The target is the fibronectin type-III domain-containing region of a subtilisin-like protease from the PACMAD clade of grasses. Its binding site combines an exposed strand edge with a neighbouring helical surface, rich in tyrosines and bordered by charged residues.

The target sequence is: MSNPKKAAEPGLVYDVSPGDYIGYLCGLYTSQEVSMIARQVVNCSDVTVIPESMLNYPSISVVFQQTSNQDEPVVVQRKVKNVGNKVPWVYVPMVDMPPDEDVTIDVSPRELVFTQVNQEQSFNVTIWPRQNGARLVQGAIRWVSGTSTVRSAITISFA

The starting design is a 63-residue minibinder: DLFENYKFLAEAVARHLEHKGQELEEIYEMVDDDGNEYFVLVVKPILSDDDDDAYVYVYLSIN

Predicted complex (target, then binder):
Amino acid sequence: MSNPKKAAEPGLVYDVSPGDYIGYLCGLYTSQEVSMIARQVVNCSDVTVIPESMLNYPSISVVFQQTSNQDEPVVVQRKVKNVGNKVPWVYVPMVDMPPDEDVTIDVSPRELVFTQVNQEQSFNVTIWPRQNGARLVQGAIRWVSGTSTVRSAITISFA
Amino acid sequence: DLFENYKFLAEAVARHLEHKGQELEEIYEMVDDDGNEYFVLVVKPILSDDDDDAYVYVYLSIN
């Protein structure tokens, strides 16, 4: 019955609706293909397409083009839900990136405060390209409260 | 069955996203206190050397 990974206390989770999954797929595939995947009739002309950056998934992937302006950052928003049944109530972000100068990352706000179970809070990750050429940069953001950590992977590519 | 359709949908998207630095480990069904079904996706970020990497959880609410 019990799943060992289910027994862990996740603390914060990401929530994604069926509609958002369908909207993501409609940006990649035809209505017929999406209908097969979703096992229901989908007309992608009636669906709001969701780019990957707007899908509320844990990982963050950003691609900067050769024409990207170093003064114009990319902002990725995410939303998390508190499903912990005990404290912690306050999460603070820790940015774990390689010690190079290819990107600058800011996370806002500087803390997420939860006073209820199932409460949702949003945060923004702002990423500036500081590139010296084509490169892949990988790291993470950890939302930390006491012994609880929720990690989001970050992958930044320079096309 | 609606339950299986949403599980398949979530799994397909999760597999599509695996090349973006994360890996789908498991999907299981939960029921909340009001009787609403939802899925839990257990995702592991593909990061280097933390041997105790926390799994990240993605809920898919069916309602």

At the outset, the binder's first helix lies against target Y21 and Y24, while its third strand pairs with the backbone of target Y14 and V16. All structures and binding changes here are computational predictions, not observations. Each variant is built on the best design so far, called the baseline, and mutations always refer to the binder.

Does V56T make this a better binder? No, it is predicted to be a worse one. In the third strand, binder V56 rests against target Y14, P58 and R151. Threonine keeps the first two contacts and trades packing on R151 for a hydrogen bond to its backbone. The two side chains are similar in size, which suggests that the new bond does not repay the cost of taking a hydroxyl out of water. Valine stays.

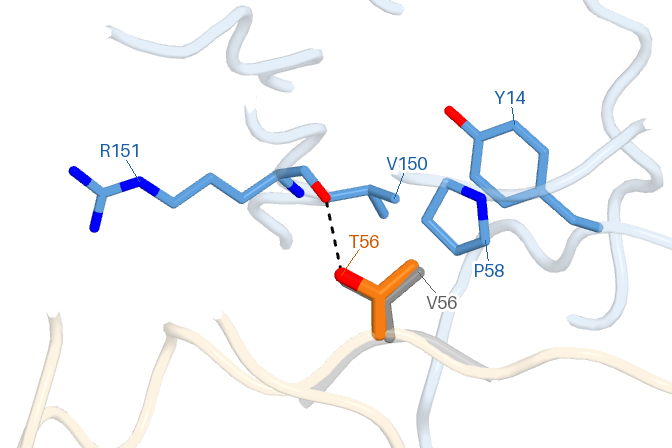
V56T beside target Y14, P58 and R151, with the old side chain in gray, the new one in orange and target residues in blue. Dashes in these pictures mark polar contacts in a single prediction; a bond that most other predictions lack is treated as absent in the text.

Would L17F with S61L be a gain or a loss for binding? A predicted loss, so neither is kept. Binder L17, in the helix, touches target Y24, E52 and Y57. Phenylalanine leaves Y24 and reaches target S59 and S61, and the binder shifts. On the third strand, binder position 61 only grazes the target as either serine or leucine. The larger ring may fit poorly, but the two effects cannot be separated.

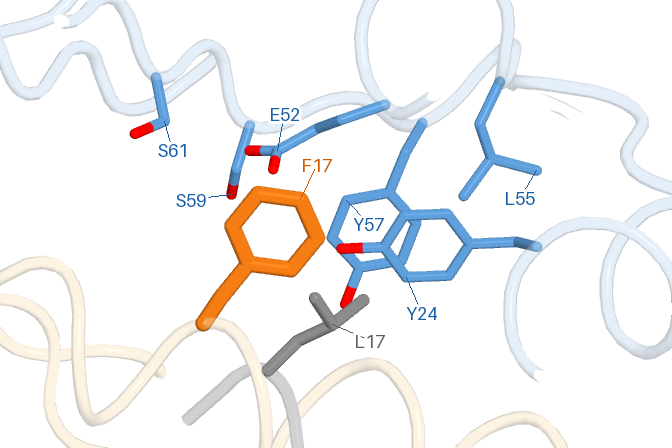
L17F among target Y24, E52, Y57, S59 and S61.

If you try V56Q, what outcome would you anticipate? The prediction is a decline. Like threonine, glutamine forms a hydrogen bond to the backbone of target R151, but it loses contact with target Y14. This spot seems to value compact, nonpolar packing above an extra polar bond, and the baseline stands.

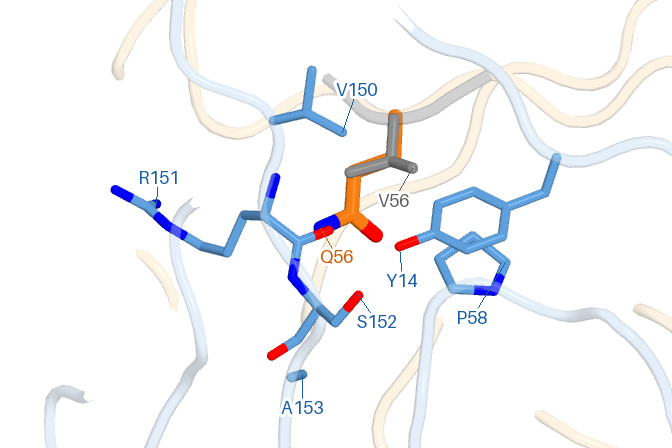
V56Q near target Y14, P58 and R151.

Does the variant with Q22E and L47D outperform the baseline? No, they are predicted to perform alike. In the binder's first strand, E22 keeps a hydrogen bond to the backbone of target S59, loses the one to its side chain, and exchanges target Y57 for A153. In a binder loop, D47 gives up leucine's contact with target R151 and finds no lasting partner. These contacts may matter little, or the changes may cancel. Neither is carried forward.

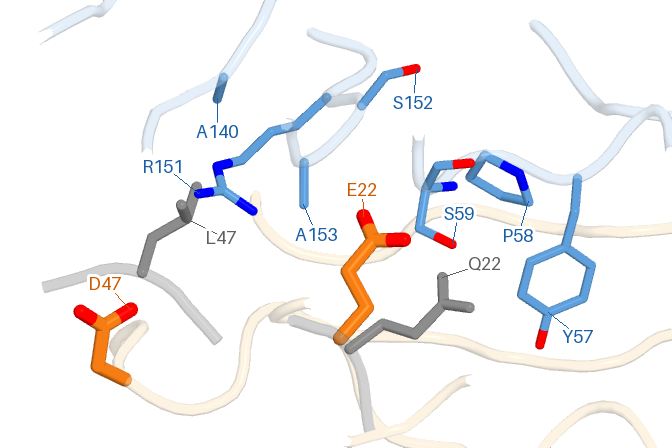
Q22E and L47D with target Y57, S59, R151 and A153.

Will A10M with V58W let the binder engage the target more strongly? No, less strongly in the model. Helix position 10 touches target Y21 either way. In the third strand, binder V58 nestles among target Y14, V16, Y57 and P58, whereas tryptophan retains only the last two and the binder moves. Too much bulk beside the paired strands is a plausible cause, although methionine may share the blame. Both are dropped.

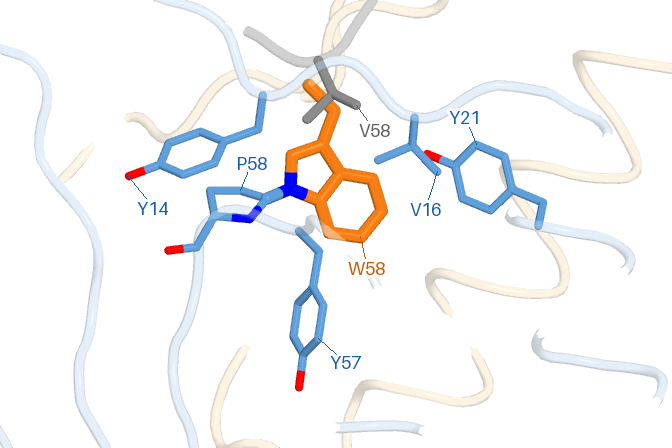
V58W among target Y14, V16, Y57 and P58.

Is it true that D50Q leaves binding unaffected? Yes, predicted binding is essentially unchanged. Binder D50 sits in a loop without a stable target partner. Glutamine makes a hydrogen bond to target R151, and binder A54 also comes against that arginine. An exposed hydrogen bond competes with water, which may explain why it adds so little. The baseline keeps aspartate.

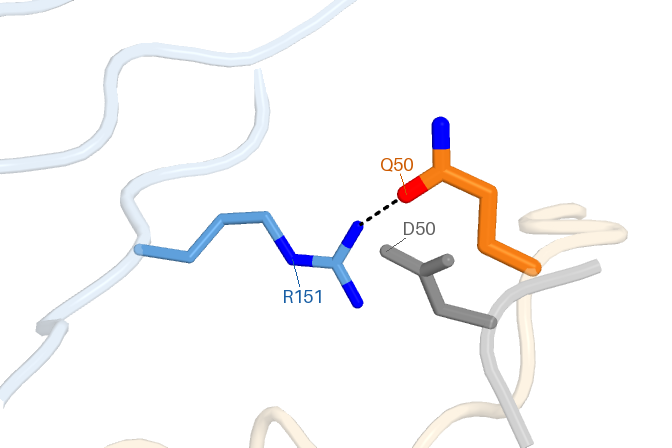
D50Q next to target R151.

Do A12M and Y57E together make a better binder? No, the model gives a worse one, and both are set aside. In the helix, methionine turns a glancing contact with target I37 into real packing. In the third strand, glutamate preserves the backbone pairing with target Y14 and the contact with target V13, but loses tyrosine's packing on target P10 and its bond to the backbone of target K5. Losing the ring may be the cost, though this pair does not isolate it.

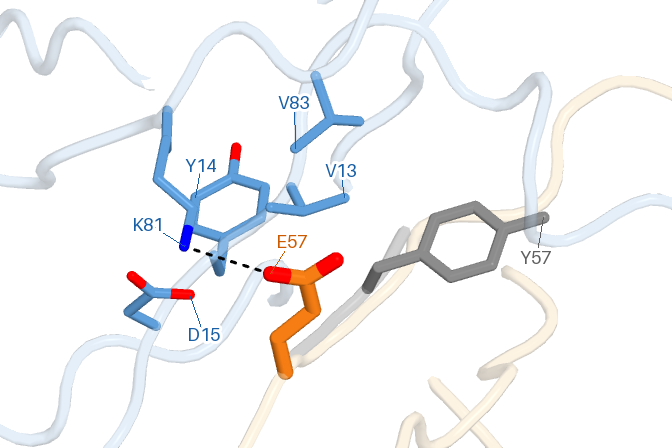
Y57E near target V13, Y14 and D15, with the old binder laid onto the new pose.

Would L60H be a gain or a loss? Neither one, by prediction. Binder L60, on the third strand, lies against target S17, P18 and Y21. Histidine concentrates on Y21 and adds a hydrogen bond to it, while binder Y6 picks up contacts with target V16, S17 and Y21. The gains appear to balance the losses, and leucine remains.

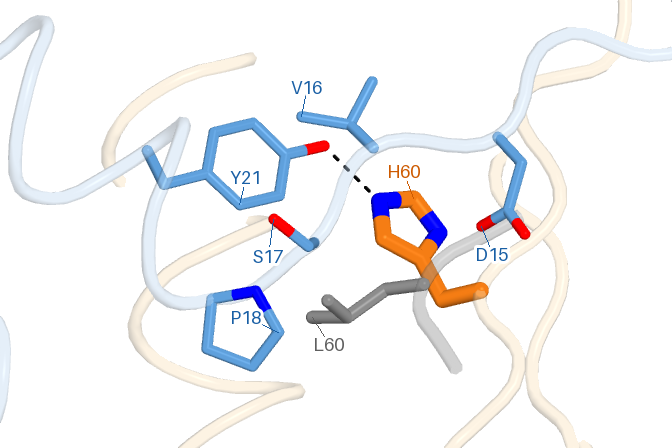
L60H beside target S17, P18 and Y21.

What would you anticipate from N5A? The computed outcome is an improvement. Early in the helix, binder N5 touches target R39 and bonds to its backbone. Alanine keeps only the packing. Farther along, binder A12 and H16 gain target Y21, and binder V13 trades target Y24 for Y57, while some other helix contacts lapse. Alanine favors a helix more than asparagine does, so a steadier or better seated helix may outweigh the lost bond. This variant becomes the baseline.

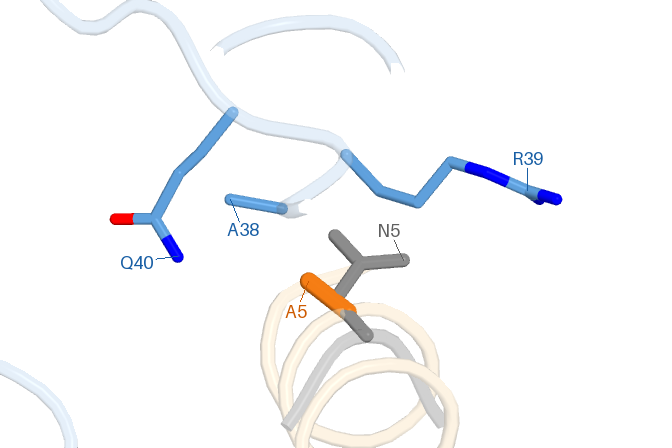
N5A beside target A38, R39 and Q40.

Does the S61N variant outperform this baseline? No, it is predicted to underperform. Binder S61 only brushes the target from the third strand, while asparagine forms a hydrogen bond to target D15. However, the binder shifts, and the contacts just gained by its A12, V13 and H16 disappear. The local bond may come at the expense of the helix's fit, so serine stays.

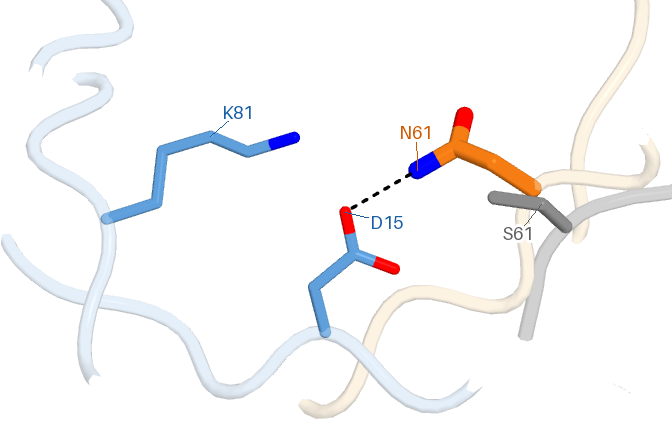
S61N with target D15 and K81.

Will V13F with Y59A let the binder engage more strongly? No, far less strongly, according to the prediction. In the helix, phenylalanine keeps target Y21 but swaps target Y57 for V16, and binder H16 also loses its hold on target Y57. In the third strand, alanine keeps the backbone pairing but lacks tyrosine's reach to target D15 and V83. Crowding at one position and a gap at the other could both contribute. Neither mutation is kept.

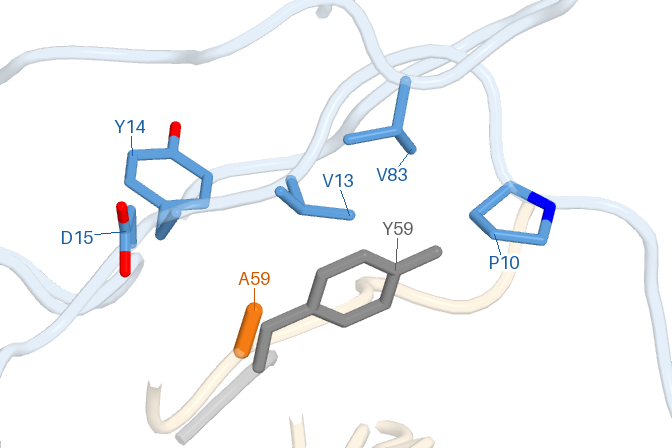
Y59A near target V13, Y14, D15 and V83.

Is it true that A5K with A54D leaves binding unaffected? No, predicted binding rises, and the pair enters the baseline. Helix position 5 moves from target R39 to Q40, which lysine lies against and bonds to through its own backbone. In the loop before the third strand, binder A54 scarcely reaches target R151, whereas aspartate meets it in a salt bridge. That pairing of opposite charges is an appealing explanation, but the credit belongs to the two mutations jointly.

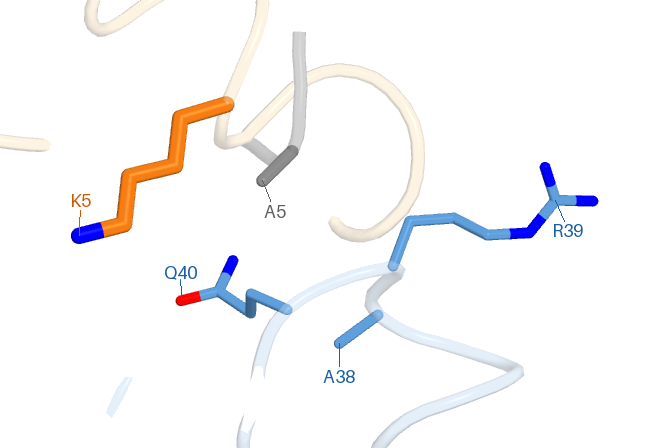
A5K beside target A38, R39 and Q40.

Does K5W make this a better binder? No, a far worse one in the model. Tryptophan still touches target Q40, and adds packing and a hydrogen bond to the backbone at target A38. Elsewhere, binder A12 loses its bond to target Y21, binder P45 leaves target A153, and binder D54 stops packing against target R151. Accommodating the large ring may strain distant parts of the interface. Lysine stays.

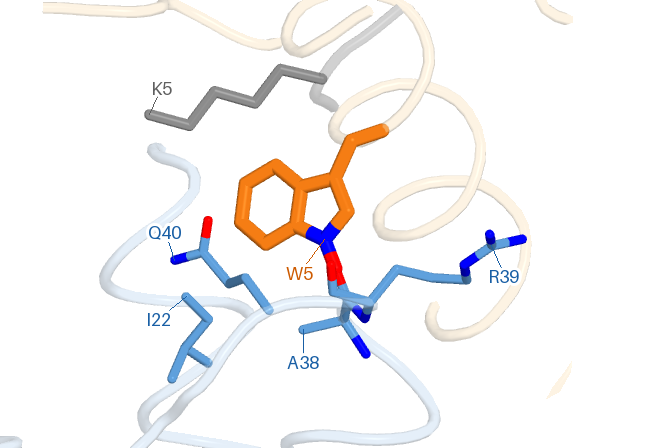
K5W among target I22, A38, R39 and Q40.

Would Y57F be a gain or a loss? Neither one is predicted. On the third strand, phenylalanine preserves the packing against target P10 and V13 and the backbone pairing with target Y14, and also touches target K6. The hydroxyl thus appears dispensable, while the earlier glutamate variant hints that the ring is useful. The baseline retains tyrosine.

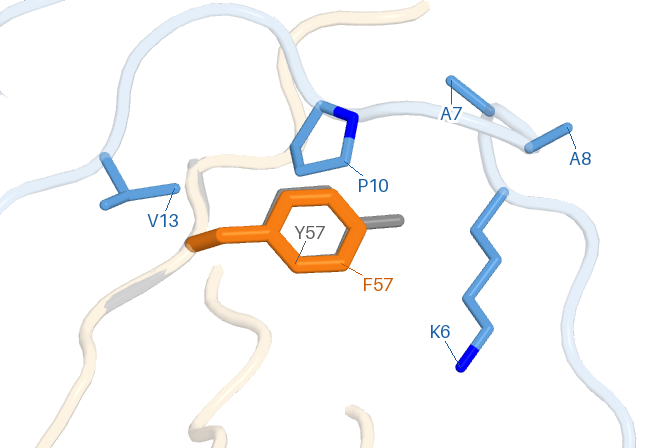
Y57F near target K6, P10 and V13.

If you try L9F, what would you expect? The model gives a steep decline. From the helix, binder L9 fits among target P18, Y21, I22 and A38. Phenylalanine touches only P18, and binder K5, A12 and K20 lose contacts too. This hollow apparently accepts a branched leucine but not a broad, rigid ring, even though both are hydrophobic. Leucine is retained.

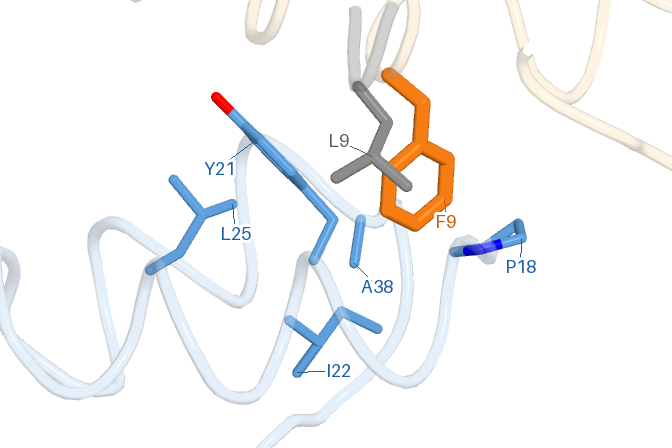
L9F with target P18, Y21, I22 and A38.

Does the V56E variant outperform the baseline? No, it falls short in predicted binding and is discarded. Glutamate abandons valine's contacts with target Y14, P58 and R151, merely skimming target S59 and A153 as the binder repositions. Although that arginine offers an opposite charge, no salt bridge to glutamate forms. As with threonine and glutamine, a polar group seems ill suited to this spot.

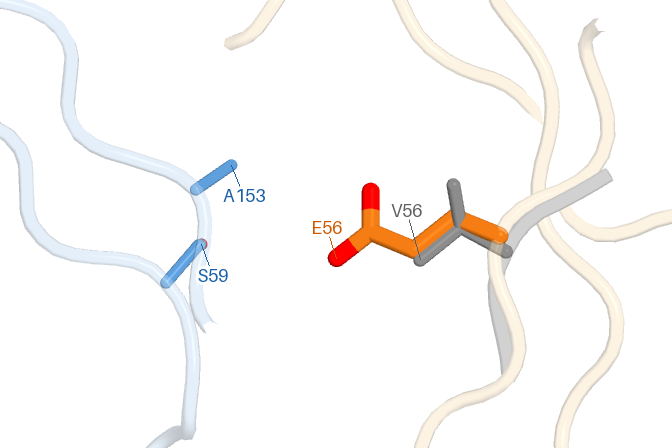
V56E near target S59 and A153, with the old binder laid onto the new pose.

Will V13I let the binder engage more strongly? No, it is expected to bind about as strongly. Both side chains reach from the helix to target Y21 and Y57, with a few contacts exchanged elsewhere. There seems to be room for one more carbon but no reward for it, so valine remains.

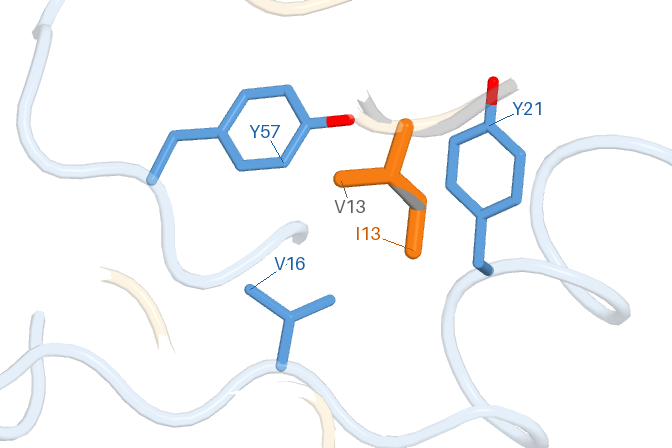
V13I among target V16, Y21 and Y57.

Is it true that P45L with S61N leaves binding unaffected? No, computed binding drops. In the binder's second strand, leucine contacts target R151 in place of proline's partner, A153. Binder S61 already bonds to target D15 in this baseline, and asparagine keeps that bond while adding backbone pairing with target V16. Binder K20 loses target Y57, but the contacts do not readily explain the decline. S61N also fares poorly alone, and neither mutation is adopted.

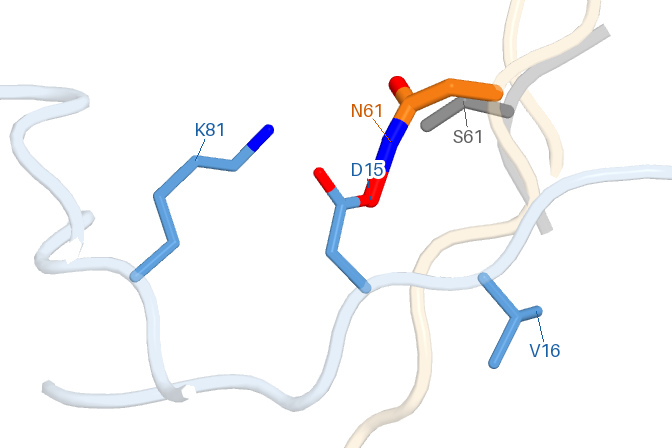
S61N beside target D15, V16 and K81.

The best design overall differs from the start by N5K, reached by way of alanine, and A54D, and it is predicted to bind far better, with a confidently modelled interface. Its sequence is: DLFEKYKFLAEAVARHLEHKGQELEEIYEMVDDDGNEYFVLVVKPILSDDDDDDYVYVYLSIN

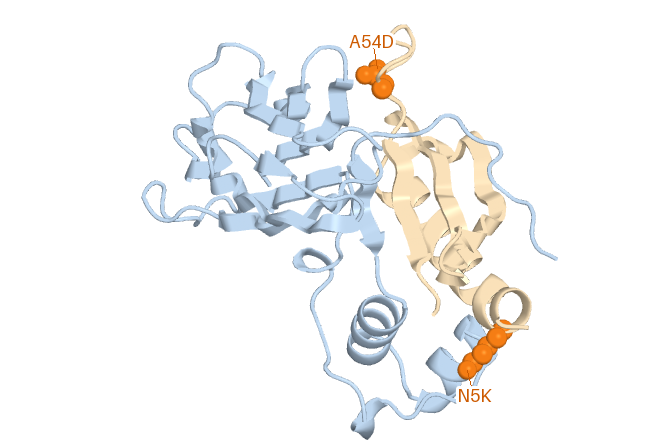
The final complex, with the target in pale blue, the binder in pale orange and the side chains that differ from the start as orange spheres.

The predictions favor a binder that pairs a strand with target Y14 and V16 and lays a helix across target Y21. On the strand, they favor a compact, nonpolar valine at binder position 56 and an aromatic ring at 57, where tyrosine and phenylalanine both serve. Paired mutations suggest, less firmly, keeping binder V58 small and Y59 large. On the helix, they favor leucine at 9 and valine or isoleucine at 13, with binder H16 and K20 supplying polar contacts to target E52. At the margins, the best combination is binder K5 against target Q40 together with binder D54 against target R151.

The predictions argue against polar or charged residues at binder position 56, bulky rings at 5 and 9, and asparagine in place of serine at 61. On this target, an added hydrogen bond counts for little in the model when it disturbs the packing of the helix and strand.